The target was a group 1 truncated hemoglobin from a Cloacimonadota bacterium, a member of a family of small heme-binding globins; the sequence studied may be a single domain of the protein. The binder was an antibody Fv made of a heavy chain (HC) and a light chain (LC). Effects of sequence changes were inferred from how favorably a structure prediction model judged each interface, so structures and outcomes alike were computed, not measured.

Target sequence: MKEKKESLFKRIGGRKTLQKVHKLFYDKLFLHPWLKLFFQDTFRPQIENQQTDFMTNAMGGFILFVGKPPIPTHINMNITTEIFDLRHNILKETILECGVNDKLAKEWLKIDYAFRAAICKKDVSECIKKHDNDKILDFKKPLNA

Starting HC and LC sequences: VH: QVQLLESGAVLARPGTSVKISCKASGFTFTNSQTHWVKQRPGQGLEWIGGNDAGKDNTMYDPKFQGRVTITADTSTSTVFMELSSLRSEDTAVYYCARPGGGYLVYWGQGTLVTVSS VL: DIQMTQSPSSLSASVGDRVTITCKASQDISDALSWYQQKPEKAPKSLIYYASNLQDGVPSRFSGSGSGTDYTLTISSLQPEDFATYYCLQSYDDLPTFGGGTKVEIK

In silico complex, binder last:
């Protein structure tokens, strides 16, 4: 059997590292005056698991459930480039705080940034409800943010 | 509707190899993972390994490392599992399974491998 | 390896009974747990994913609960078609492991 090239997932320290980063990441997001508004109806352990599973797969790790794809997950959210970039910078900060070296952090952030164009919307008119009773999530920047 | 069809039952001698196939049909999912699960007669389920054909990525349970090889032919939507150096305890039903809107949602009918001396 | 201890290994119950099956993980698996039903000589059928999410097409009498290391599958009112063996599966790490199974038999 021929050994495969070591994945980014293994090189960053596997699921343990992802969970450490995502726990701190969502600590920051849930306290952020603007970004927290997108999580009002969210159960935090569920979203941490989904983000961890998605990134495991995206980093070449192996996982039975790969999480929900980014585009359908954000289809009802007005994620502008400003909001995405704010979240992306918080992720960068968090990865580094958790002790991931600069090279590996850049590889991780490249994966995250690759979804920018697909997730970002020009305005709320690009948001879609999956069901009639779904909410459209559109929050203007708070005055004190 | 997604269907997984496995190759037919196999009778093998100890020390030989077996290769079984799992063909997907009606499949429109973006997830390209296929997993293999072993069940010995009267026993529980045991994960063997899995393959993500879209990423050319394969993972094995260490108990089977070195004896199992999972490969995929994406042009025919078929995944293969080869088990070498067969032993009597390899007598089992082997299922292929794939994710859907959850974990292992789609299952093949199972392939009985019988190893007899 | 994350070990999954499933209990009981078997139980006898009557139609209409409430049935509870548990899985205990050797470490926190953060809801990365699924439940399967298997009837004799059939492939397993997915019931529950992420500990508590009901798979499409599964009757609402099935439910999953728990967190951390302790997880439960409940059948609120057992039906004749529910006599089967039930398995949990953890998918927390890159080495998924099944519980030993629980055979639900007619009393």
């Amino acid at each position: 059997m021929k050994e495969k090239k070591e994945s980014l997932f293994k090189r960053i320290g596997g699921r343990k590292t992802l969970q450490k980063v995502h726990k701190l990441f969502y600590d920051k997001l849930f306290l952020h005056p603007w970004l927290k508004l997108f999580f009002q109806d969210t159960f935090r352990p569920q979203i941490e698991n989904q983000q961890t599973d998605f990134m495991t797969n995206a980093m070449g790790g192996f996982i039975l459930f790969v999480g929900k794809p980014p585009i359908p997950t954000h289809i009802n959210m007005n994620i502008t480039t400003e909001i995405f970039d704010l979240r992306h910078n918080i992720l960068k900060e968090t990865i580094l705080e958790c002790g991931v070296n600069d090279k590996l952090a850049k590889e991780w952030l490249k994966i995250d940034y690759a979804f920018r164009a697909a997730i970002c919307k020009k305005d709320v008119s690009e948001c879609i409800k999956k069901h009639d009773n779904d909410k459209i999530l559109d929050f203007k920047k708070p005055l004190n943010a | 509707q997604v269907q997984l069809l496995e190759s037919g039952a196999v009778l093998a001698r100890p020390g030989t190899s077996v290769k079984i196939s799992c063909k997907a049909s009606g499949f429109t999912f973006t997830n390209s993972q296929t997993h293999w699960v072993k069940q010995r007669p009267g026993q529980g389920l045991e994960w063997i390994g899995g393959n993500d054909a879209g990423k050319d990525n394969t993972m094995y349970d260490p108990k089977f490392q070195g004896r199992v090889t999972i490969t995929a032919d994406t042009s025919t939507s078929t995944v293969f599992m080869e088990l070498s150096s067969l032993r009597s305890e390899d007598t089992a039903v082997y299922y292929c399974a794939r994710p859907g809107g959850g974990y292992l949602v789609y299952w093949g009918q199972g392939t009985l491998v019988t190893v007899s001396s | 390896d994350i070990q999954m201890t499933q209990s009981p290994s078997s139980l006898s119950a009557s139609v209409g009974d409430r049935v509870t099956i548990t899985c205990k993980a050797s470490q926190d698996i953060s809801d990365a747990l699924s439940w399967y039903q298997q009837k004799p000589e059939k492939a397993p059928k997915s019931l529950i994913y992420y500990a508590s999410n009901l798979q499409d097409g599964v009757p609402s009498r099935f439910s999953g609960s728990g967190s951390g290391t302790d997880y439960t599958l409940t059948i609120s009112s057992l039906q004749p078609e529910d006599f089967a063996t039930y398995y949990c599966l953890q998918s927390y790490d890159d080495l998924p492991t099944f519980g030993g199974g629980t055979k639900v038999e007619i009393k």

Residues were numbered sequentially along each chain, not by an antibody numbering scheme. In the starting model, the Fv sat over a target loop running from Gly60 to Val66 and over the neighboring helical residues. HC covered most of the loop. HC His35, Trp47 and Met59 packed against target Phe62, His35 and HC Leu104 packed on Leu64, and HC Tyr103 packed on Phe65. Two HC side chains bonded to the loop's backbone: Gln33 to Ile63 and Asn57 to Gly60. LC lay mainly over the helices. LC Tyr92 packed on target Arg15 and Gln19 and hydrogen-bonded to Gln19, while LC Tyr50 packed among Gln46, Asn49, Gln50, Asp53 and Phe65 and hydrogen-bonded to Asp53. LC Ser91 and Pro96 reached Leu64. Each variant below was built on the template, meaning the best design at that point, and compared with it.

The first variant carried the LC mutation S91E. Ser91, in CDR-L3, packed its small side chain on target Leu64. The variant underperformed the template in silico, and the template was kept. The model did not place Glu91 reliably. A likely reason is that Glu put a larger, charged group where a small one had faced an aliphatic leucine.

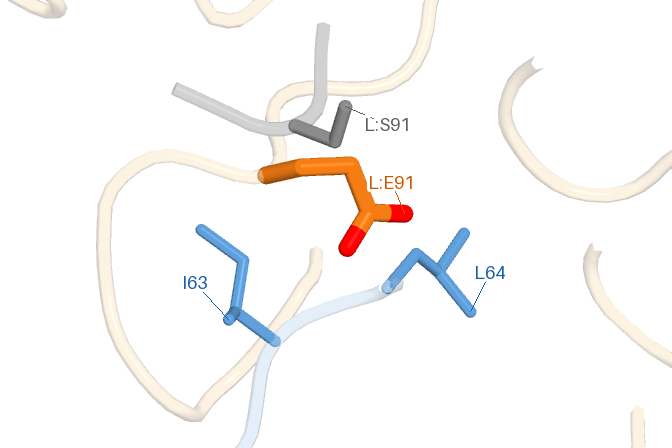
LC S91E beside target Ile63 and Leu64, with the old side chain in gray, the new one in orange and the target's residues in blue. Only one of the repeated predictions is pictured each time, with dashes for its possible hydrogen bonds; a bond that most other predictions lack is treated as absent in the text.

The next variant carried HC N57T. Asn57, in CDR-H2, used its side chain to hydrogen-bond to the backbone of target Gly60. Computed binding went down, leaving the template unchanged. Thr57 had no dependable position in the model. Thr can also form hydrogen bonds, but it is shorter than Asn and lacks the amide, so it may have been unable to replace the original bond.

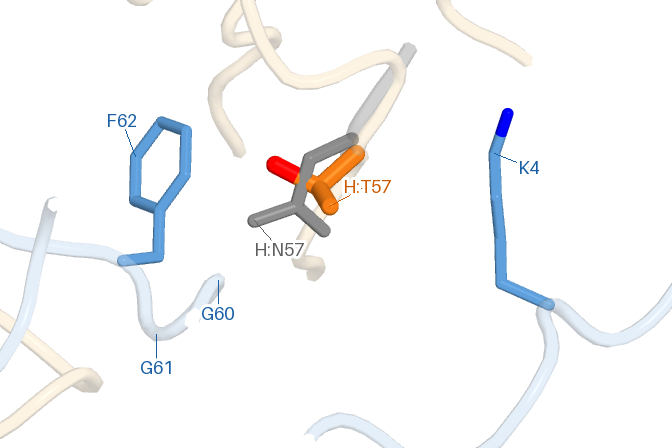
HC N57T, laid onto the earlier pose, near target Lys4, Gly60, Gly61 and Phe62.

LC S30Y followed. Ser30, in CDR-L1, met target Asn49 through a hydrogen bond from its own backbone rather than its side chain. The mutation was expected to reduce affinity and was not carried forward. The placement of Tyr30 was uncertain. Tyr keeps the same backbone groups, so the likelier problem was bulk: a large ring may have disturbed a close backbone contact.

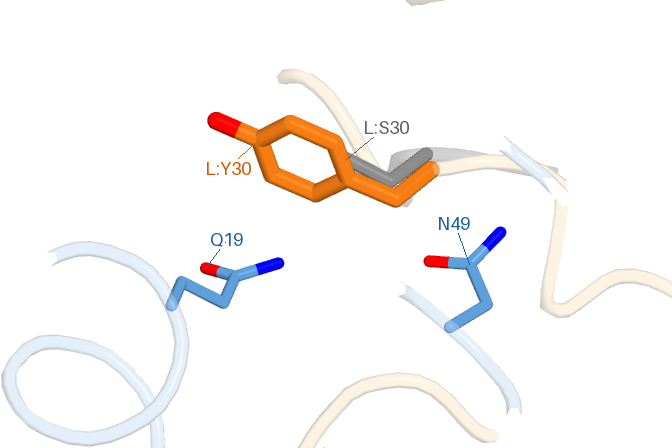
LC S30Y, laid onto the earlier pose, near target Gln19 and Asn49.

In the variant with HC G50P, the altered residue lay in CDR-H2, where Gly50 made only marginal contact with target Phe62. This variant ranked below the template in computed binding, and Gly50 was retained. No trustworthy pose emerged for Pro50. Proline is bulkier than glycine and restricts the backbone, which may have suited this part of the loop poorly.

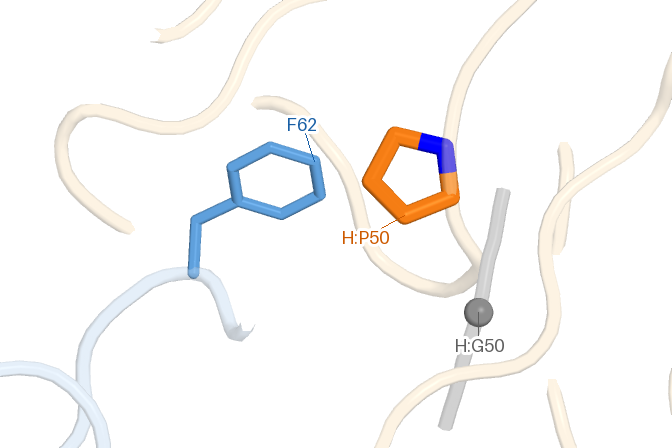
HC G50P near target Phe62.

HC Y103F removed a single hydroxyl group from CDR-H3. Tyr103 had packed its ring on target Phe65. Computed binding fell, and the template stayed as it was. Phe103 could not be positioned with confidence, even though it kept the aromatic ring. The recorded contacts showed no hydrogen bond from the lost hydroxyl to the target, so they do not explain the result.

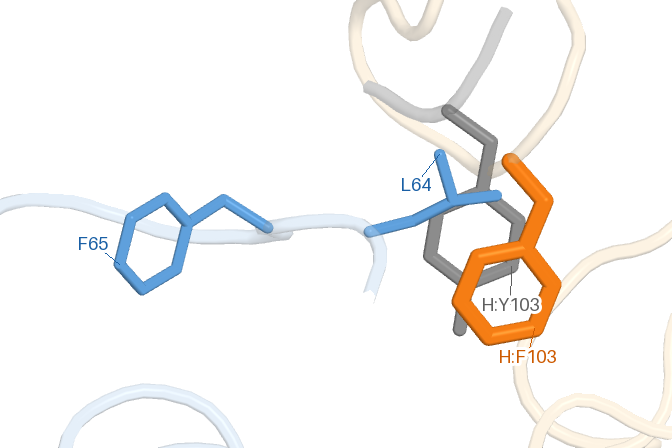
HC Y103F near target Leu64 and Phe65.

LC D94E lengthened an acidic side chain in CDR-L3 by one carbon unit. Asp94 had only grazed target Phe9 and Phe62. The variant outperformed the template in silico and became the new template. Glu94 formed a salt bridge with target Lys10, hydrogen-bonded to the backbone of Phe62 and packed on the Phe62 side chain. HC Pro99 also gained packing on Leu64. The probable advantage was reach: the negative charge was the same, but the longer side chain could extend to a lysine and the nearby loop.

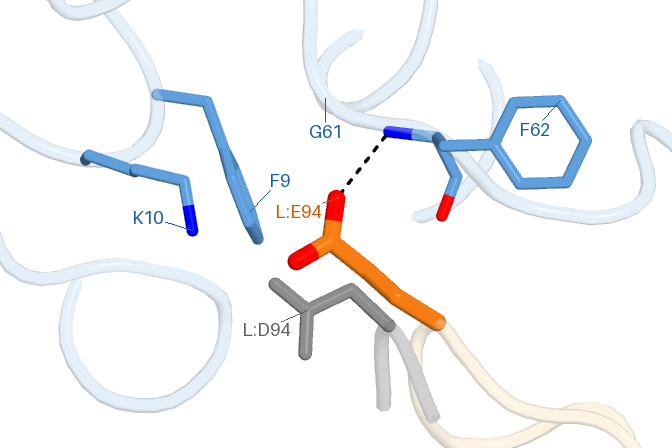
LC D94E near target Phe9, Lys10, Gly61 and Phe62.

On this template, LC N53Y was modeled. Asn53, in CDR-L2, hydrogen-bonded to target Gln46. Computed binding was essentially unchanged, so the mutation was not adopted. Tyr53 packed on the same glutamine instead, while HC Pro99 lost its packing on Leu64. One polar contact had apparently been exchanged for a packing contact of similar predicted value, perhaps with a small cost elsewhere.

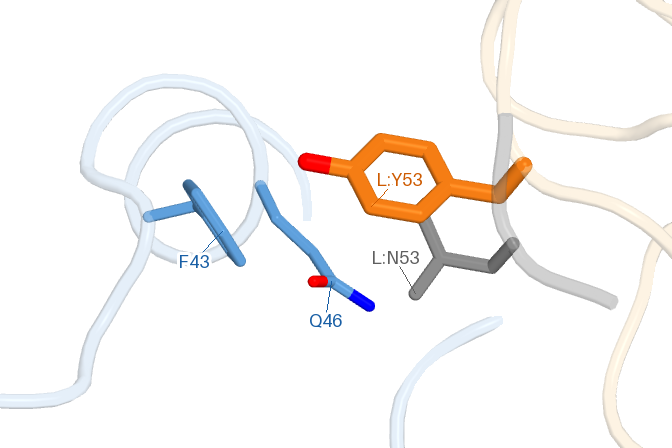
LC N53Y near target Phe43 and Gln46.

HC G102L came next. Gly102, in CDR-H3, skimmed target Phe65 and Val66 without a substantial contact. The variant was expected to have reduced affinity, and the glycine was kept. Leu102 did find a partner, packing on target Gly67, but HC Tyr103 lost its packing on Leu64. The added bulk may have shifted the neighboring tyrosine, giving up a contact with a large hydrophobic side chain for one with a glycine.

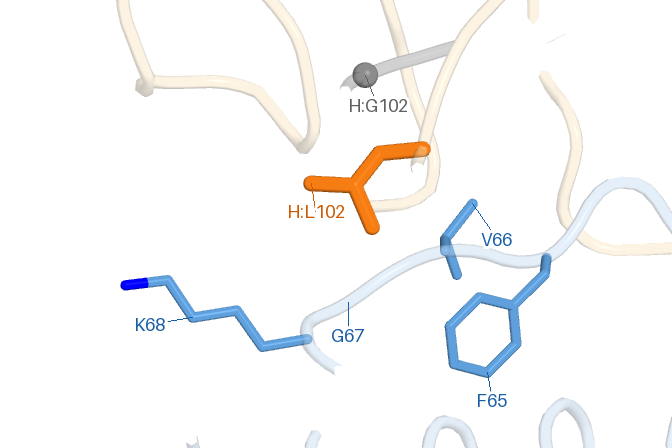
HC G102L, with the old binder laid onto the new pose, near target Phe65, Val66, Gly67 and Lys68.

The variant with HC P99Y altered the start of the same loop, where Pro99 packed on target Leu64. Computed binding dropped sharply, and Pro99 remained in the template. Tyr99 was not resolved in a reliable pose. Tyr is aromatic and could in principle pack on leucine, so its much greater size is the more plausible difficulty at this position.

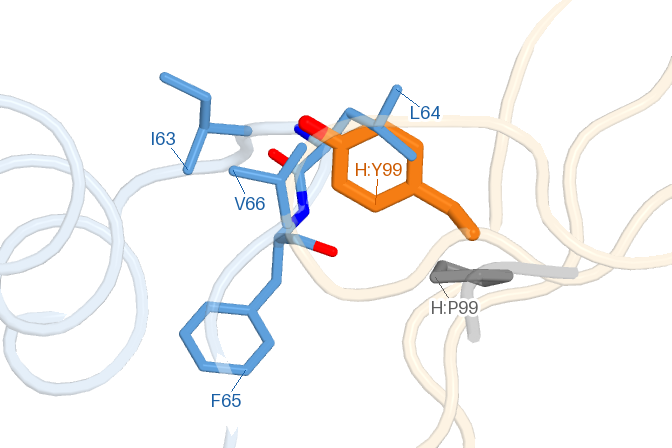
HC P99Y, laid onto the earlier pose, near target Ile63, Leu64, Phe65 and Val66.

LC E94N returned to the position already altered by D94E. In the template, Glu94 bridged to target Lys10, hydrogen-bonded to the Phe62 backbone and packed on Phe62. The variant performed far worse than the template in silico, so Glu94 stayed. The model gave no firm placement for Asn94. Asn is shorter than Glu and uncharged, so it could not have reproduced the salt bridge, which probably contributed to the loss.

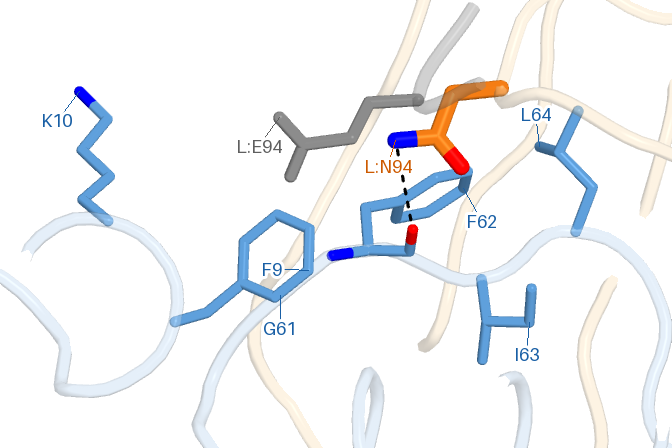
LC E94N near target Phe9, Lys10, Gly61, Phe62, Ile63 and Leu64.

LC Y92R replaced a tyrosine of CDR-L3 that met the target in several ways. Its backbone hydrogen-bonded to target Arg15, and its side chain packed on Arg15 and Gln19 and hydrogen-bonded to Gln19. A large decrease in affinity was predicted, and Tyr92 was retained. Arg92 had no well-defined pose. Loss of the aromatic ring, which had lain against both target residues, is the likely cause.

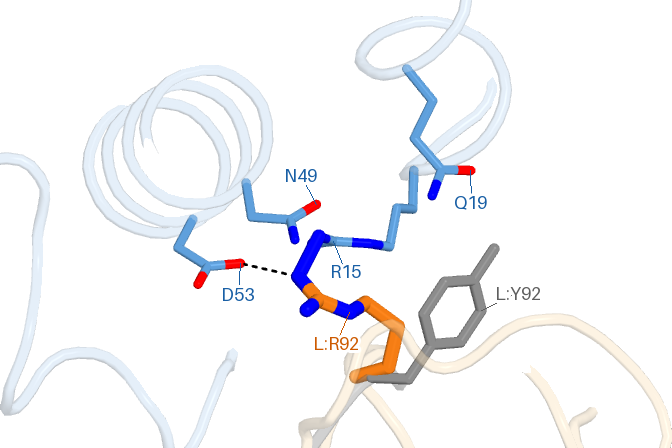
LC Y92R near target Arg15, Gln19, Asn49 and Asp53.

LC Y92E tested the opposite charge at the same site, again replacing the tyrosine that contacted target Arg15 and Gln19. Here too, computed binding went down steeply, and the template was unchanged. Glu92 was not confidently placed. A negative charge near Arg15 might have seemed favorable, yet this variant fared as badly as the one carrying Arg, which again points to the missing ring rather than to the sign of the charge.

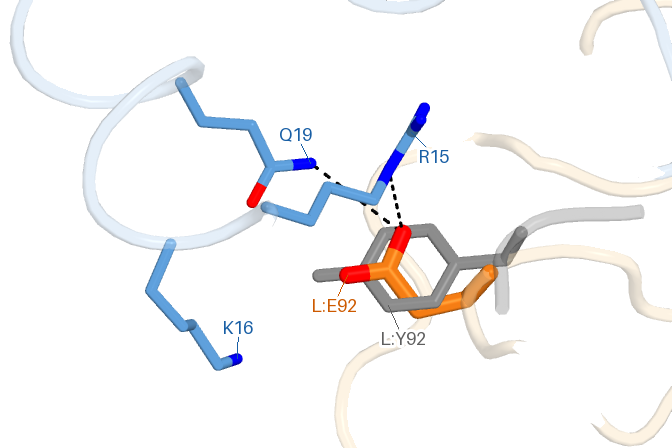
LC Y92E near target Arg15, Lys16 and Gln19.

LC D31Y changed a CDR-L1 residue. Asp31 came close to target Pro45 and Asn49 but made little of either. Computed binding went up, and the mutation was added to the template alongside D94E. Tyr31 packed on target Phe43 and Pro45, although LC Tyr50 lost its hydrogen bond to Asp53. An aromatic side chain probably suited this nonpolar pair better than a charged one, and the gain outweighed the lost bond in the prediction.

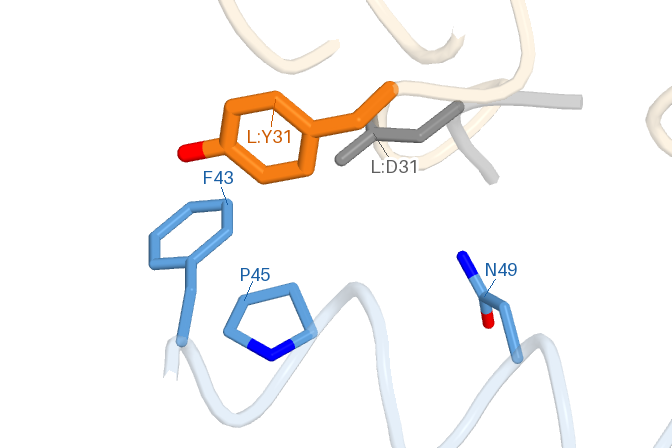
LC D31Y near target Phe43, Pro45 and Asn49.

LC S91A revisited the site of S91E, where Ser91 packed on target Leu64. The variant was predicted to bind about as well as the template, which was therefore left alone. Ala91 kept the packing on Leu64. Several HC contacts disappeared from the model: Trp47 on Phe62, Lys55 on Asn57, and the Asn57 bond to the Gly60 backbone. A small, uncharged residue thus appeared sufficient at LC position 91, though the contacts do not show why the HC losses carried no net cost.

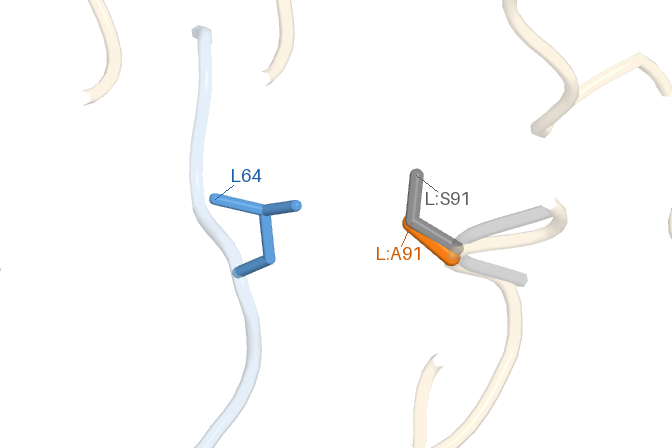
LC S91A near target Leu64.

HC G100W placed the largest natural side chain in CDR-H3, where Gly100 had made slight contact with target Val66. Computed binding held steady, and the mutation was not carried forward. Trp100 packed on target Lys68. Elsewhere, HC Pro99 gained packing on Val66, HC Gly101 formed a backbone-to-backbone hydrogen bond with Val66, and LC Pro96 packed on Leu64. Against this, HC Tyr103 lost its packing on Leu64 and Val66, and LC Glu94 lost its packing on Phe9. The gains and losses may simply have offset each other.

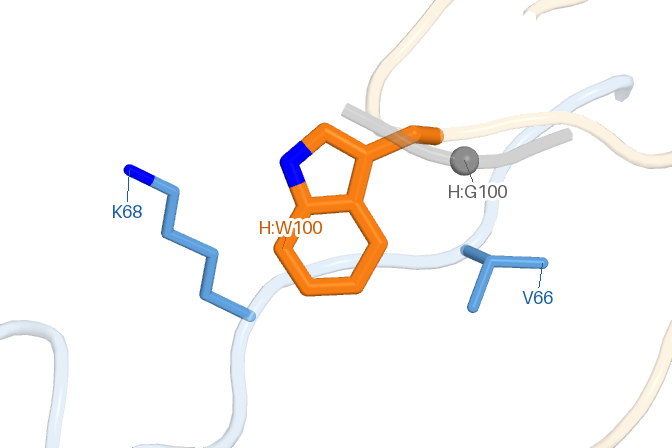
HC G100W near target Val66 and Lys68.

LC A32K altered the CDR-L1 residue next to Tyr31. Ala32 had no steady contact with the target. The variant outperformed the template in silico and replaced it. Lys32 formed a salt bridge with target Asp53 and packed on Asn49, and LC Pro96 gained packing on Leu64. Lys32 also lay close to target Arg15, a like charge that would be expected to count against it. The bond to Asp53 probably more than compensated.

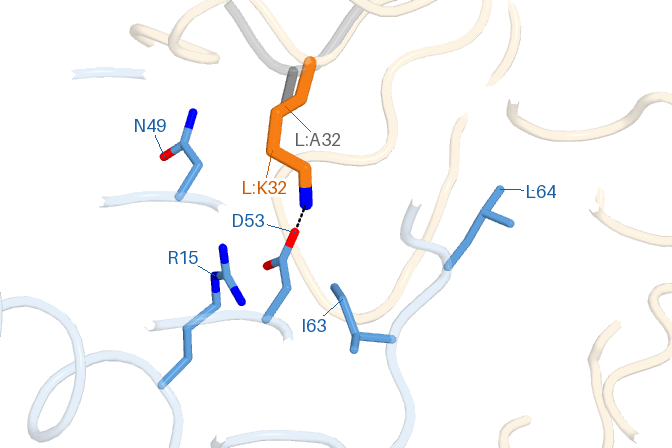
LC A32K near target Arg15, Asn49, Asp53, Ile63 and Leu64.

The best design therefore carried three LC mutations, D94E, D31Y and A32K, with HC unchanged. Its computed binding was far above that of the starting design, and its predicted interface was moderately confident. In this final model, Tyr31 still packed on target Phe43 and Pro45, and Lys32 still bridged to Asp53. Glu94 packed on Phe9, but its earlier contacts with Lys10 and Phe62 were no longer listed, so the lasting source of its benefit is uncertain.

Final HC and LC sequences: VH: QVQLLESGAVLARPGTSVKISCKASGFTFTNSQTHWVKQRPGQGLEWIGGNDAGKDNTMYDPKFQGRVTITADTSTSTVFMELSSLRSEDTAVYYCARPGGGYLVYWGQGTLVTVSS VL: DIQMTQSPSSLSASVGDRVTITCKASQDISYKLSWYQQKPEKAPKSLIYYASNLQDGVPSRFSGSGSGTDYTLTISSLQPEDFATYYCLQSYDELPTFGGGTKVEIK

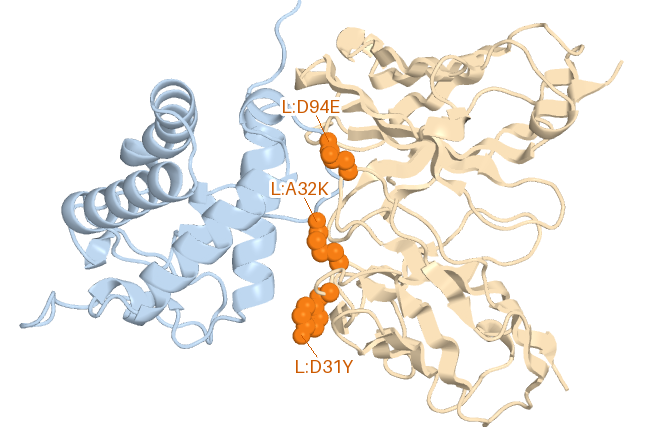
The whole final complex, with the target in pale blue, the binder in pale orange and the side chains that differ from the start as orange spheres.

Taken together, the predictions favored a binder that covers the target's Gly60 to Val66 loop with nonpolar and aromatic groups while meeting the adjacent helices with matched polar and charged ones. At the loop, Phe62 and Leu64 were the main hydrophobic anchors, served by HC His35, Trp47, Met59, Pro99, Tyr103 and Leu104 and by LC Pro96. Tyr103 was best left intact, since even Phe was predicted to be worse. HC Gln33 and Asn57 added side-chain bonds to the loop's backbone. Thr was disfavored at position 57, but the S91A variant lost the Asn57 bond without a predicted penalty, so that bond alone may not be decisive.

On LC, position 92 called for Tyr over target Arg15 and Gln19, as neither charge replaced it. Position 94 favored a side chain both long and acidic: Glu ranked above Asp, and Asn fell far below Glu. Position 31 favored an aromatic residue against Phe43 and Pro45, and position 32 a positive charge able to reach Asp53 despite nearby Arg15. Position 91 needed only something small and uncharged against Leu64.

The predictions advised against bulk where the binder ran close to the target, as with Tyr at LC position 30 or HC position 99 and Leu at HC position 102. Bulk was not always harmful, since Trp at HC position 100 was neutral. Proline at HC position 50 was also disfavored. New contacts alone were a poor guide: Leu102 gained one and still ranked lower, so a mutation is best judged by what the whole interface keeps as well as by what the new side chain touches.